# Tuning an antibody Fv against a DinB family protein

The surface this antibody covers is a group of helices and adjoining loops on a DinB family protein from Actinomycetes. The binder is an Fv, whose two variable domains, VH and VL, both reach that surface.

Target sequence: MTPPTPPANEIQQLRLRQLVAFLRESAQILADWDAYSDQACDPDTFQPLDDLAYGLRQRRRDADTWRSFNRVRHFADDLLDVAEEQLAQLPEKSRTQWHWQITELRTALDELRALQAEWLDLRTTAAAHARPGTEAYDESLAERNAEAWHYLGTWALHGQAVLDIHTAAHHQPLPPPFAPMPPQAPHATAAKPTRAGR

Starting binder: VH: QVQLVQSGAEVKKPGASVKVSCKASGYTFTDYYFHWVRQAPGQGLEWMGEIDVEIDFTNYNEKFNTRVTMTRDTSTSTVYMELSSLRSEDTAVYYCVLRINGKTVPYNVYWGQGTTVTVSS VL: DIQLTQSPSFLSASVGDRVTITCSASTSVLDIEWYQQKPGKAPKLLIYTTSTLQSGVPSRFSGSGSGTEFTLTISSLQPEDFATYYCHQDFSRVPTFGQGTKLEIK

Predicted structure:
């Protein structure tokens, strides 16, 4: 006898575990970046001591954060849809901040989807960008990943709300984190100095 | 229902390159990402890298970074792994691996049947 | 990278025995997976999220653990269970496997 497809609740639990993994990984990526940046810049001018090394390290931060988000990217919209349904079932007093956070997460997801679509269009219309390891590919990808970092930061900062809403709606605690997640610096959508020497 | 079918065994000389294919069926090809894992005779499993076929994005184990290239062809639902500058220690079975965490297919990790690559003088 | 060390590397046991394999991570991970591999075959997923059995896996298999220490238990060993077992983590940039535990008939 073939086992049945897992119930919808079981699928949601697996998805939430991937979100936990993203939140932990993104927090670690940011912490490692902050530690690097603190050592890599002149404390008086805030300019990198080595522009090339700083830029390459920053590209690694951006790429690693996007790769971590791949854990949830395919079902991130489903996570938000379920969270909105759960939120509608909760007392009004618990809904104000979570509603705002879900809105921020959805806006950021829309922007990430747009960047992905733009990247795929570039890949299909510009043969020089077709191969990983070429300068054309690597520079364009780094630019996309740098822009995406702001929206991935929104998910890193506010993604916990999806988990909190789930717990409130189902009275089911998620697996404890192996370490408390540190507070993350806000990723502003406004212009911030994100490029060295600018 | 999800199936990964890999290309056939290869025998190569040191310094040559090998390109292994992995054809996927039974799901929407661009929704997930693939890993490549190898296993030398009598040895354990070694992760080589991954490709996110939707965004065409790769992440390689630095051990192989200068020698490995992973690509995909969405029109044929196929991913490729090419390993260059082959050495005798590259003799192994090479697996493509698909991790599914999707909307309509239950969680699973699917492995291709493996492709034996032998590197000898 | 996160190193996974399995213990024991080799185990000889009889049909009906209860066996336990441990997996120790060099730093904390959220979850691990367990794979079974028979000679000439690709690995097969047994357990994901530390303790959840994949569909079709017999209930004699169980997983537990958290942080850095994880176990796979087979409550009553069957002839088809003689294989090599690997733990696996996917919580770092480079996913890693344990070195494997070969389970042979006594």
């Amino acid at each position: 006898m073939t086992p049945p497809t897992p119930p919808a609740n079981e699928i949601q639990q697996l998805r939430l575990r991937q979100l936990v993994a993203f939140l932990r990984e993104s927090a670690q990526i940011l912490a490692d970046w902050d530690a690097y940046s603190d050592q890599a810049c002149d404390p008086d001018t805030f300019q990198p001591l080595d522009d090339l090394a700083y830029g390459l390290r920053q590209r690694r931060r951006d790429a690693d954060t996007w790769r971590s988000f791949n854990r949830v990217r395919h079902f991130a919209d489903d996570l938000l849809d379920v969270a909105e349904e759960q939120l509608a079932q909760l007392p009004e007093k618990s809904r104000t901040q979570w509603h705002w956070q879900i809105t921020e997460l959805r806006t950021a997801l829309d922007e990430l989807r747009a960047l992905q679509a733009e990247w795929l269009d570039l890949r299909t219309t510009a043969a020089a960008h077709a191969r990983p390891g070429t300068e054309a590919y690597d520079e364009s990808l780094a630019e996309r990943n740098a822009e995406a970092w702001h929206y991935l930061g929104t998910w890193a900062l506010h993604g916990q709300a999806v988990l909190d809403i789930h717990t409130a709606a189902h009275h089911q605690p998620l697996p404890p984190p192996f370490a408390p997640m540190p507070p993350q610096a806000p990723h502003a959508t406004a212009a911030k100095p994100t490029r060295a020497g600018r | 229902q999800v199936q990964l079918v890999q290309s056939g065994a290869e025998v190569k000389k040191p310094g040559a390159s090998v390109k292994v294919s992995c054809k996927a069926s039974g799901y929407t090809f661009t929704d997930y990402y693939f890993h490549w894992v190898r296993q030398a005779p009598g040895q354990g499993l070694e992760w080589m890298g991954e490709i996110d076929v939707e965004i065409d994005f790769t992440n390689y184990n630095e051990k192989f970074n200068t020698r490995v290239t992973m690509t995909r062809d969405t029109s044929t639902s196929t991913v490729y792994m090419e390993l260059s500058s082959l050495r005798s220690e590259d003799t192994a079975v090479y697996y493509c691996v698909l991790r599914i965490n999707g909307k309509t297919v239950p969680y699973n990790v699917y492995w291709g049947q493996g492709t034996t690559v032998t590197v000898s003088s | 990278d996160i190193q996974l060390t399995q213990s024991p590397s080799f185990l000889s046991a009889s049909v009906g025995d209860r066996v336990t394999i441990t997996c120790s991570a060099s730093t904390s991970v959220l979850d691990i997976e367990w794979y079974q591999q028979k000679p000439g075959k690709a690995p097969k997923l047994l357990i994901y999220t530390t303790s959840t059995l994949q569909s079709g896996v017999p209930s004699r298999f169980s997983g537990s653990g958290s942080g850095t220490e994880f176990t796979l238990t087979i409550s009553s060993l069957q002839p088809e269970d003689f294989a090599t077992y690997y733990c696996h983590q996917d919580f770092s940039r480079v996913p890693t496997f344990g070195q494997g535990t070969k389970l042979e008939i006594k």

All structures here are computed, so read every effect on binding as a prediction rather than a measurement. Each step mutates the current lead, the best design so far. Binder residues are marked VH or VL, and numbering is sequential along each chain, not by an antibody scheme.

## Step 1: VH Asp31Gly + VH Tyr33His + VL Ser28Met + VL Arg93Trp

In the starting design, the backbone of VH Asp31 hydrogen-bonds to target His74, and VH Tyr33 grazes target Asn70. VL Ser28 has no lasting contact, while VL Arg93 brushes target Asp64 and Arg67.

With these mutations, modeled binding drops sharply. The variant cannot be placed reliably on the target, so no contacts explain the loss and no single mutation can be blamed. The starting design remains the current lead.

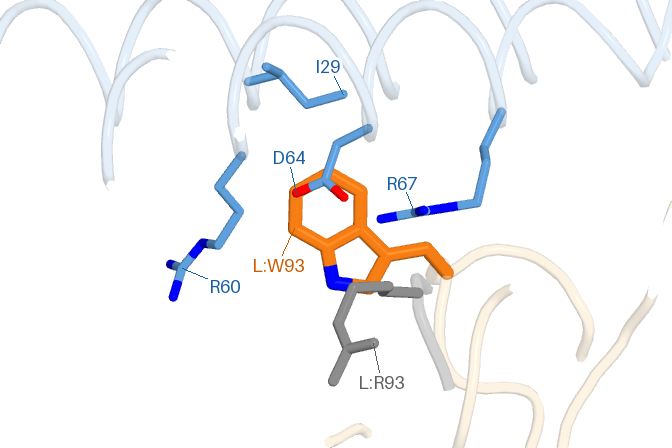
VL Arg93Trp, overlaid on the earlier pose near target Arg60, Asp64 and Arg67, with the old side chain gray, the new one orange and target residues blue. Throughout, dashed lines are the polar contacts of just the one model drawn; the discussion ignores those that don't recur across predictions.

## Step 2: VL Asp90Lys

VL Asp90, in CDR-L3, hydrogen-bonds through its backbone to target Arg71. Lysine reverses its charge.

Predicted affinity after this mutation is greatly reduced, and again no dependable pose emerges. A plausible cause is repulsion between the lysine and target Arg71. The aspartate stays.

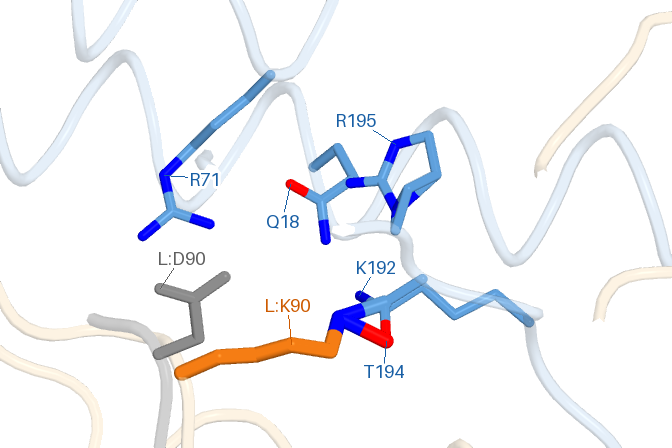
VL Asp90Lys with target Gln18 and Arg71.

## Step 3: VH Phe57Glu

VH Phe57, in CDR-H2, rests against target Ala63, Arg67 and Leu141. Glutamate replaces its ring with a flexible acid.

If this mutation is made, binding is predicted to be far better. VH Glu57 forms a salt bridge with target Arg144. Nearby, VH Tyr33 gains a hydrogen bond to target Asn70 and VH Ile55 settles against target Trp119, though VH Asp56 loses its backbone bond to target Tyr137. Pairing with the arginine appears to be worth more than aromatic packing. This variant becomes the current lead.

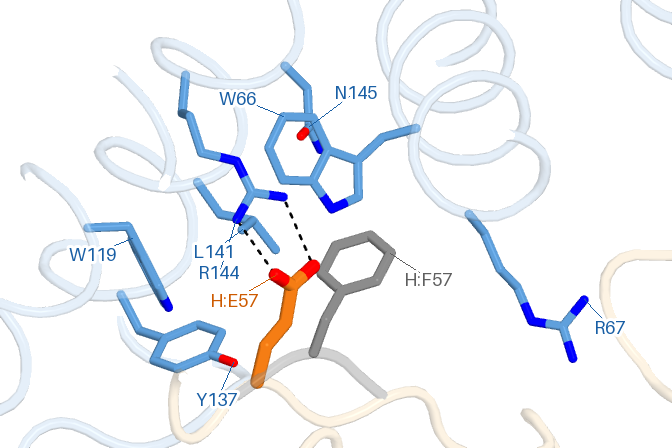
VH Phe57Glu among target Arg67, Trp119, Leu141 and Arg144.

## Step 4: VL Ser28Tyr

In the current lead, VL Ser28 of CDR-L1 just reaches target Arg24. Tyrosine carries its hydroxyl much farther out.

If the binder undergoes this mutation, the complex is expected to form about as readily. The tyrosine hydrogen-bonds to target Arg24, but VL Phe91 no longer leans on target Arg71. Gain and loss may cancel, and the serine is retained.

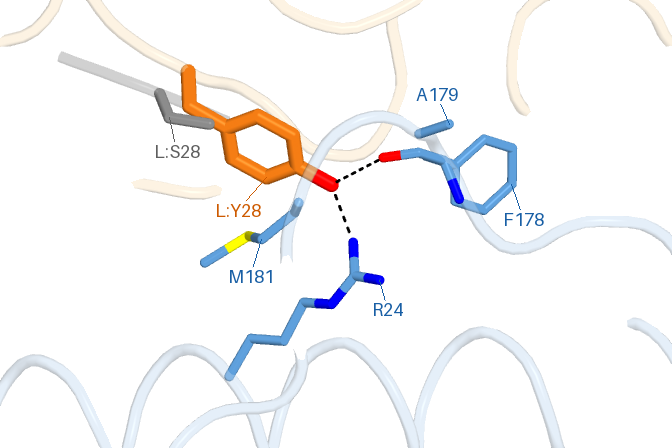
VL Ser28Tyr beside target Arg24, Phe178 and Met181.

## Step 5: VL Arg93Ser

VL Arg93, in CDR-L3, now lies against target Asp64 and forms a salt bridge with it. Serine is short and neutral.

The binder bearing this mutation is predicted to engage the target about as tightly as the current lead does. The serine hydrogen-bonds to target Glu25 and touches target Arg67. VH Glu57 gains a bond to target Trp66 and VL Leu30 meets target Arg17, while VH Ile55 loses its packing with target Trp119. One set of contacts seems to substitute for another, and the lead is unchanged.

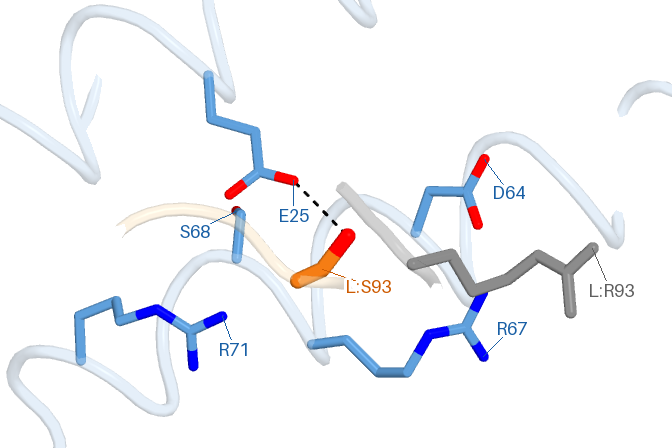
VL Arg93Ser with target Glu25, Asp64 and Arg67.

## Step 6: VH Gly102Pro

VH Gly102, in CDR-H3, skims target Ile11 and Arg15. Proline adds a nonpolar ring and restricts the backbone.

With proline in place, modeled binding holds roughly steady. The ring sits against target Leu14 and Phe75, its backbone bonds to target Arg15, and VH Lys103 gains a bond to the backbone of target His74. The added contacts do not explain the flat result. Glycine stays.

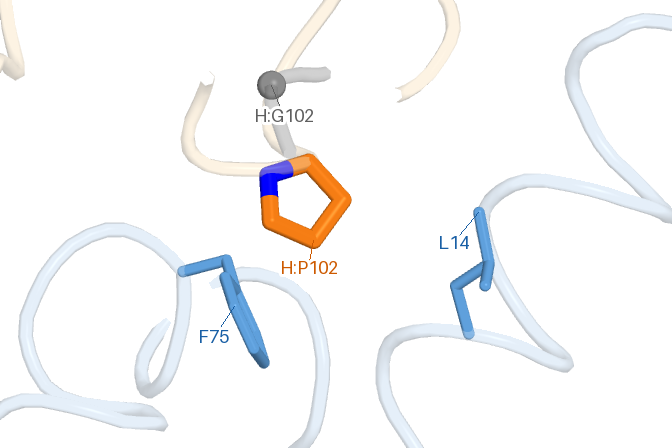
VH Gly102Pro next to target Leu14 and Phe75.

## Step 7: VH Glu57Tyr

VH Glu57 is paired with target Arg144. Tyrosine offers an aromatic ring that can also hydrogen-bond.

Computed affinity after the exchange is reduced. The tyrosine covers target Ala63, Arg67 and Leu141, as phenylalanine does, and bonds to the backbone of target Ala63, but the salt bridge is gone. Both aromatics trail glutamate, which suggests that charge is what counts here. The current lead keeps VH Glu57.

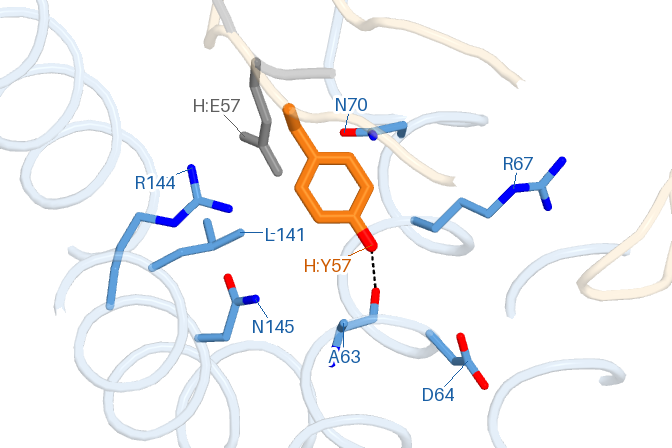
VH Glu57Tyr among target Ala63, Arg67, Leu141 and Arg144.

## Step 8: VH Asp56Val

VH Asp56, in CDR-H2, makes a salt bridge with target Arg123. Valine is similar in size but nonpolar.

If this mutation is made, binding is expected to be poorer. Valine holds target Arg123 only through a backbone hydrogen bond. VH Lys103 gains a bond to the backbone of target His74, but that apparently cannot replace the charge pair. The mutation is set aside.

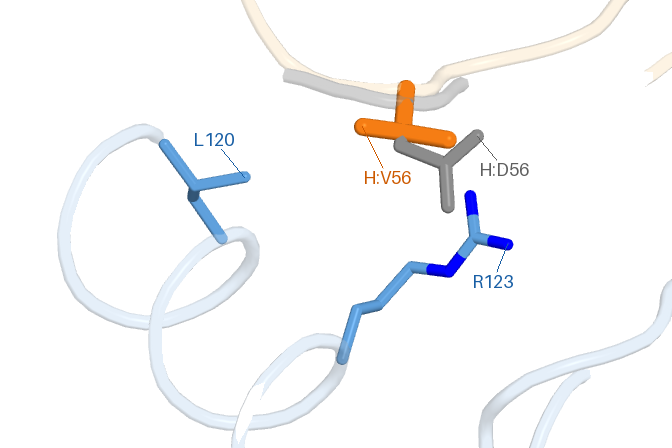
VH Asp56Val beside target Leu120 and Arg123.

## Step 9: VH Asp52Asn + VH Ile55Val + VH Asn101Asp + VL Phe91Tyr

VH Asp52 forms a salt bridge with target Arg73. VH Ile55 nestles against target Gln116 and Trp119, with a backbone bond to the latter. VH Asn101 lightly touches target Leu14, Gln18 and Phe75, and VL Phe91 rests on target Ala21 and Arg71.

If the binder takes on all four mutations, the complex is predicted to form less readily. VH Asn52 lacks the salt bridge, VH Val55 lets go of target Trp119, and VL Tyr91 leaves target Arg71. In return, VH Asp101 pairs with target Arg15, VH Tyr32 meets target His74, and VH Glu57 bonds to target Trp66. The losses probably outweigh the gains, though individual effects cannot be separated. None of the mutations is kept.

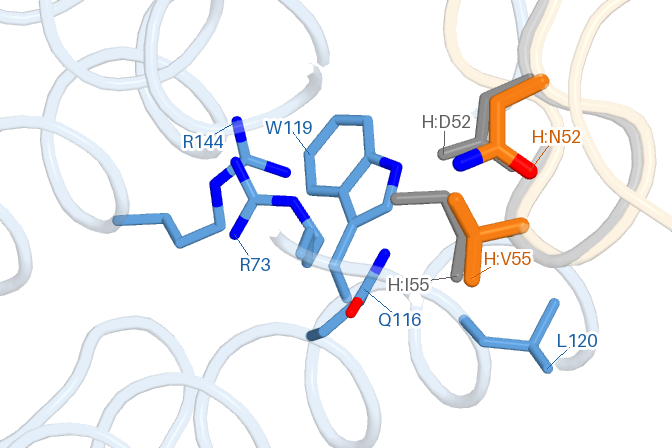
VH Asp52Asn + VH Ile55Val with target Arg73, Gln116 and Trp119.

## Step 10: VH Asn101Met

VH Asn101, in CDR-H3, makes only glancing contact with target Leu14, Gln18 and Phe75. Methionine is longer and nonpolar.

The binder bearing methionine is modeled to engage the target more tightly than the current lead does. The new side chain fits against target Leu14, Arg15, Gln18 and Phe75. VH Asn59 also gains a bond to target Arg67, and VL Leu30 contacts target Arg17. Methionine likely fills a partly hydrophobic patch that asparagine leaves open. It is carried forward.

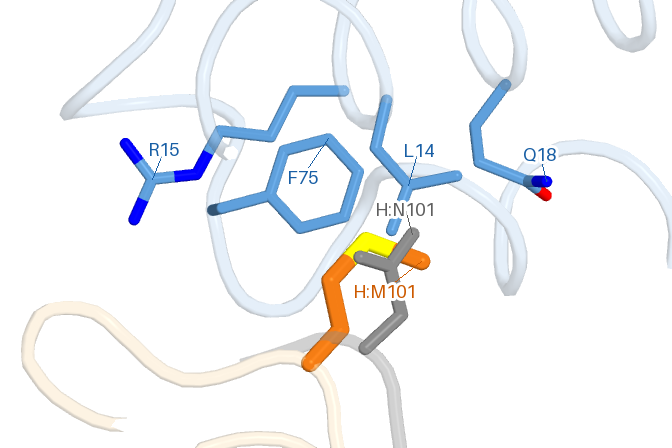
VH Asn101Met among target Leu14, Arg15, Gln18 and Phe75.

## Step 11: VH Tyr32Gln

VH Tyr32, in CDR-H1, brushes target His74. Glutamine swaps its ring for an amide.

With this mutation, binding holds about steady in the model. Glutamine touches target His74 just as lightly, suggesting that neither side chain contributes much. The tyrosine stays.

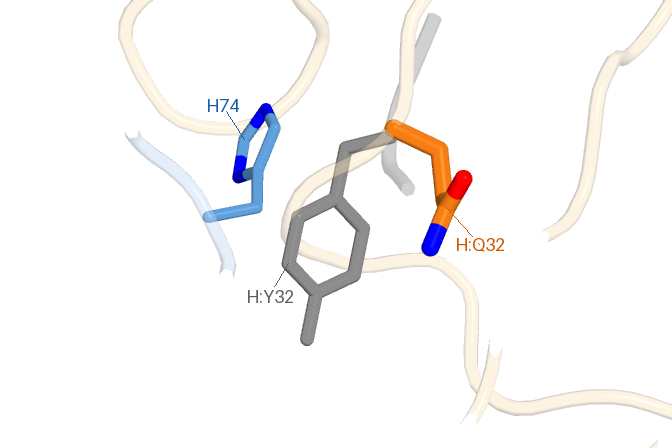
VH Tyr32Gln near target His74.

## Step 12: VH Tyr33Phe

VH Tyr33, also in CDR-H1, lies against target Asn70 and His74 and hydrogen-bonds to target Asn70 and Arg73. Phenylalanine removes only the hydroxyl.

Predicted affinity after this mutation is improved. The hydrogen bonds vanish while the ring keeps its packing. Elsewhere, VH Glu57 meets target Leu141, the VH Thr58 backbone bonds to target Tyr137, and VH Pro106 touches target Pro6. The hydroxyl's bonds may not repay the cost of shedding water, or its removal may let neighboring loops settle. This variant becomes the current lead.

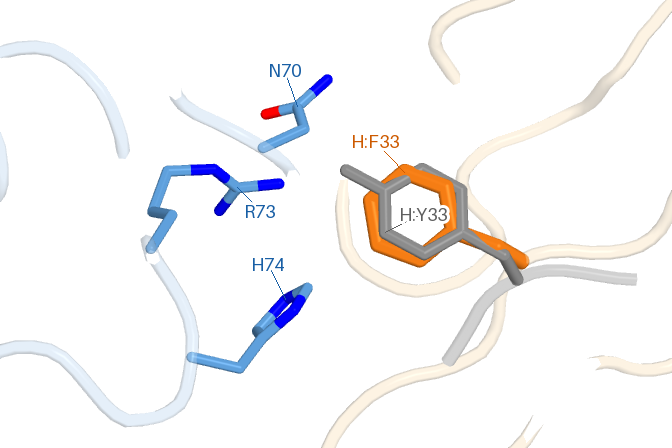
VH Tyr33Phe with target Asn70, Arg73 and His74.

## Step 13: VH Asp56Asn

VH Asp56 rests against target Arg123 and maintains its salt bridge. Asparagine has nearly the same shape without the charge.

If this mutation is made, binding is predicted to be poorer. Asparagine only grazes target Trp119 and Arg123. Its neighbors loosen too: VH Glu54 loses its bond to target Gln116, VH Glu57 its packing with target Leu141, and VH Thr58 its bond to target Tyr137. Since valine also falls short, the negative charge is the likely requirement. Aspartate is retained.

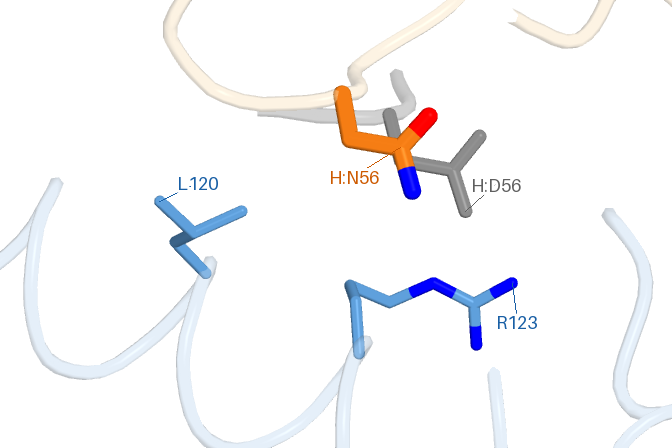
VH Asp56Asn beside target Leu120 and Arg123.

## Step 14: VL Thr52Asn + VL Ser92Gly + VL Arg93Ser + VL Pro95His

VL Thr52 in CDR-L2 and VL Pro95 in CDR-L3 have no persistent target contact. VL Ser92 skims target Glu25. VL Arg93 leans on target Asp64 but now also sits near the like charge of target Arg60.

If the binder undergoes these mutations, the complex is expected to form more readily. The VL Gly92 backbone bonds to target Glu25, and VL Ser93 rests on target Arg67 and bonds to its backbone. VL Asn52 and VL His95 make no stable contact. VH Pro106 shifts from target Pro6 to target Glu10 and Ile11, and VL Phe91 leaves target Ala21.

Relief of repulsion may help, but VL Arg93Ser alone makes little difference to the earlier lead in step 5, so the credit belongs to the set. All four are kept.

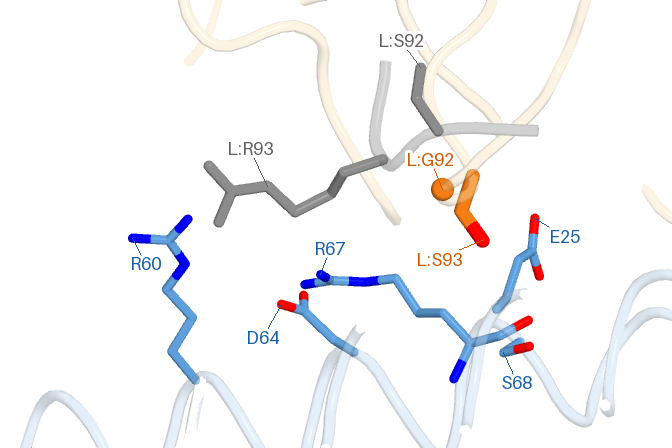
VL Ser92Gly + VL Arg93Ser with target Glu25, Arg60, Asp64 and Arg67.

## The resulting design

The best design carries VH Tyr33Phe + VH Phe57Glu + VH Asn101Met + VL Thr52Asn + VL Ser92Gly + VL Arg93Ser + VL Pro95His. Its predicted binding is far better than that of the starting design, and its interface is modeled with confidence.

Final binder: VH: QVQLVQSGAEVKKPGASVKVSCKASGYTFTDYFFHWVRQAPGQGLEWMGEIDVEIDETNYNEKFNTRVTMTRDTSTSTVYMELSSLRSEDTAVYYCVLRIMGKTVPYNVYWGQGTTVTVSS VL: DIQLTQSPSFLSASVGDRVTITCSASTSVLDIEWYQQKPGKAPKLLIYTTSNLQSGVPSRFSGSGSGTEFTLTISSLQPEDFATYYCHQDFGSVHTFGQGTKLEIK

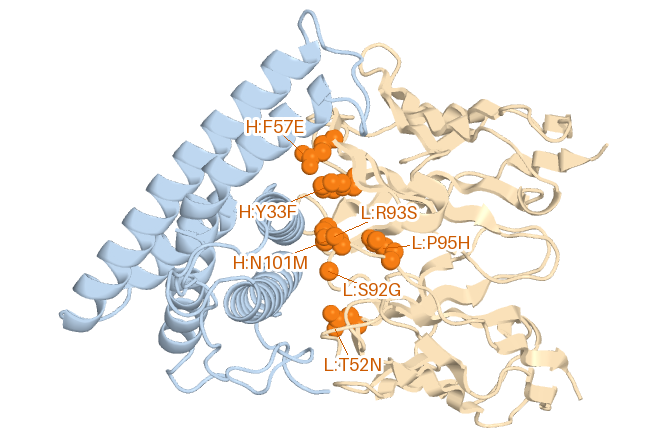
The whole final complex, with the target pale blue, the binder pale orange and the side chains that differ from the start as orange spheres.

## What this target wants

Above all, the predictions favor acidic side chains facing the target's arginines. The clearest cases are VH Glu57 with target Arg144 and VH Asp56 with target Arg123. The final model also pairs VH Asp52 and VH Glu54 with target Arg73, VL Asp31 with target Arg17, and VL Asp90 with target Arg71.

Between these charge pairs, they favor nonpolar packing: methionine at VH 101 against target Leu14 and Gln18, phenylalanine at VH 33 against target Asn70 and His74, and probably isoleucine at VH 55 against target Trp119. Small residues at VL 92 and VL 93 fit, though their benefit appears only within a group.

The predictions argue against lysine at VL 90, neutral residues at VH 56 and aromatics at VH 57. They also caution against adding contacts for their own sake, since tyrosine at VL 28 and proline at VH 102 make new ones without improving modeled binding.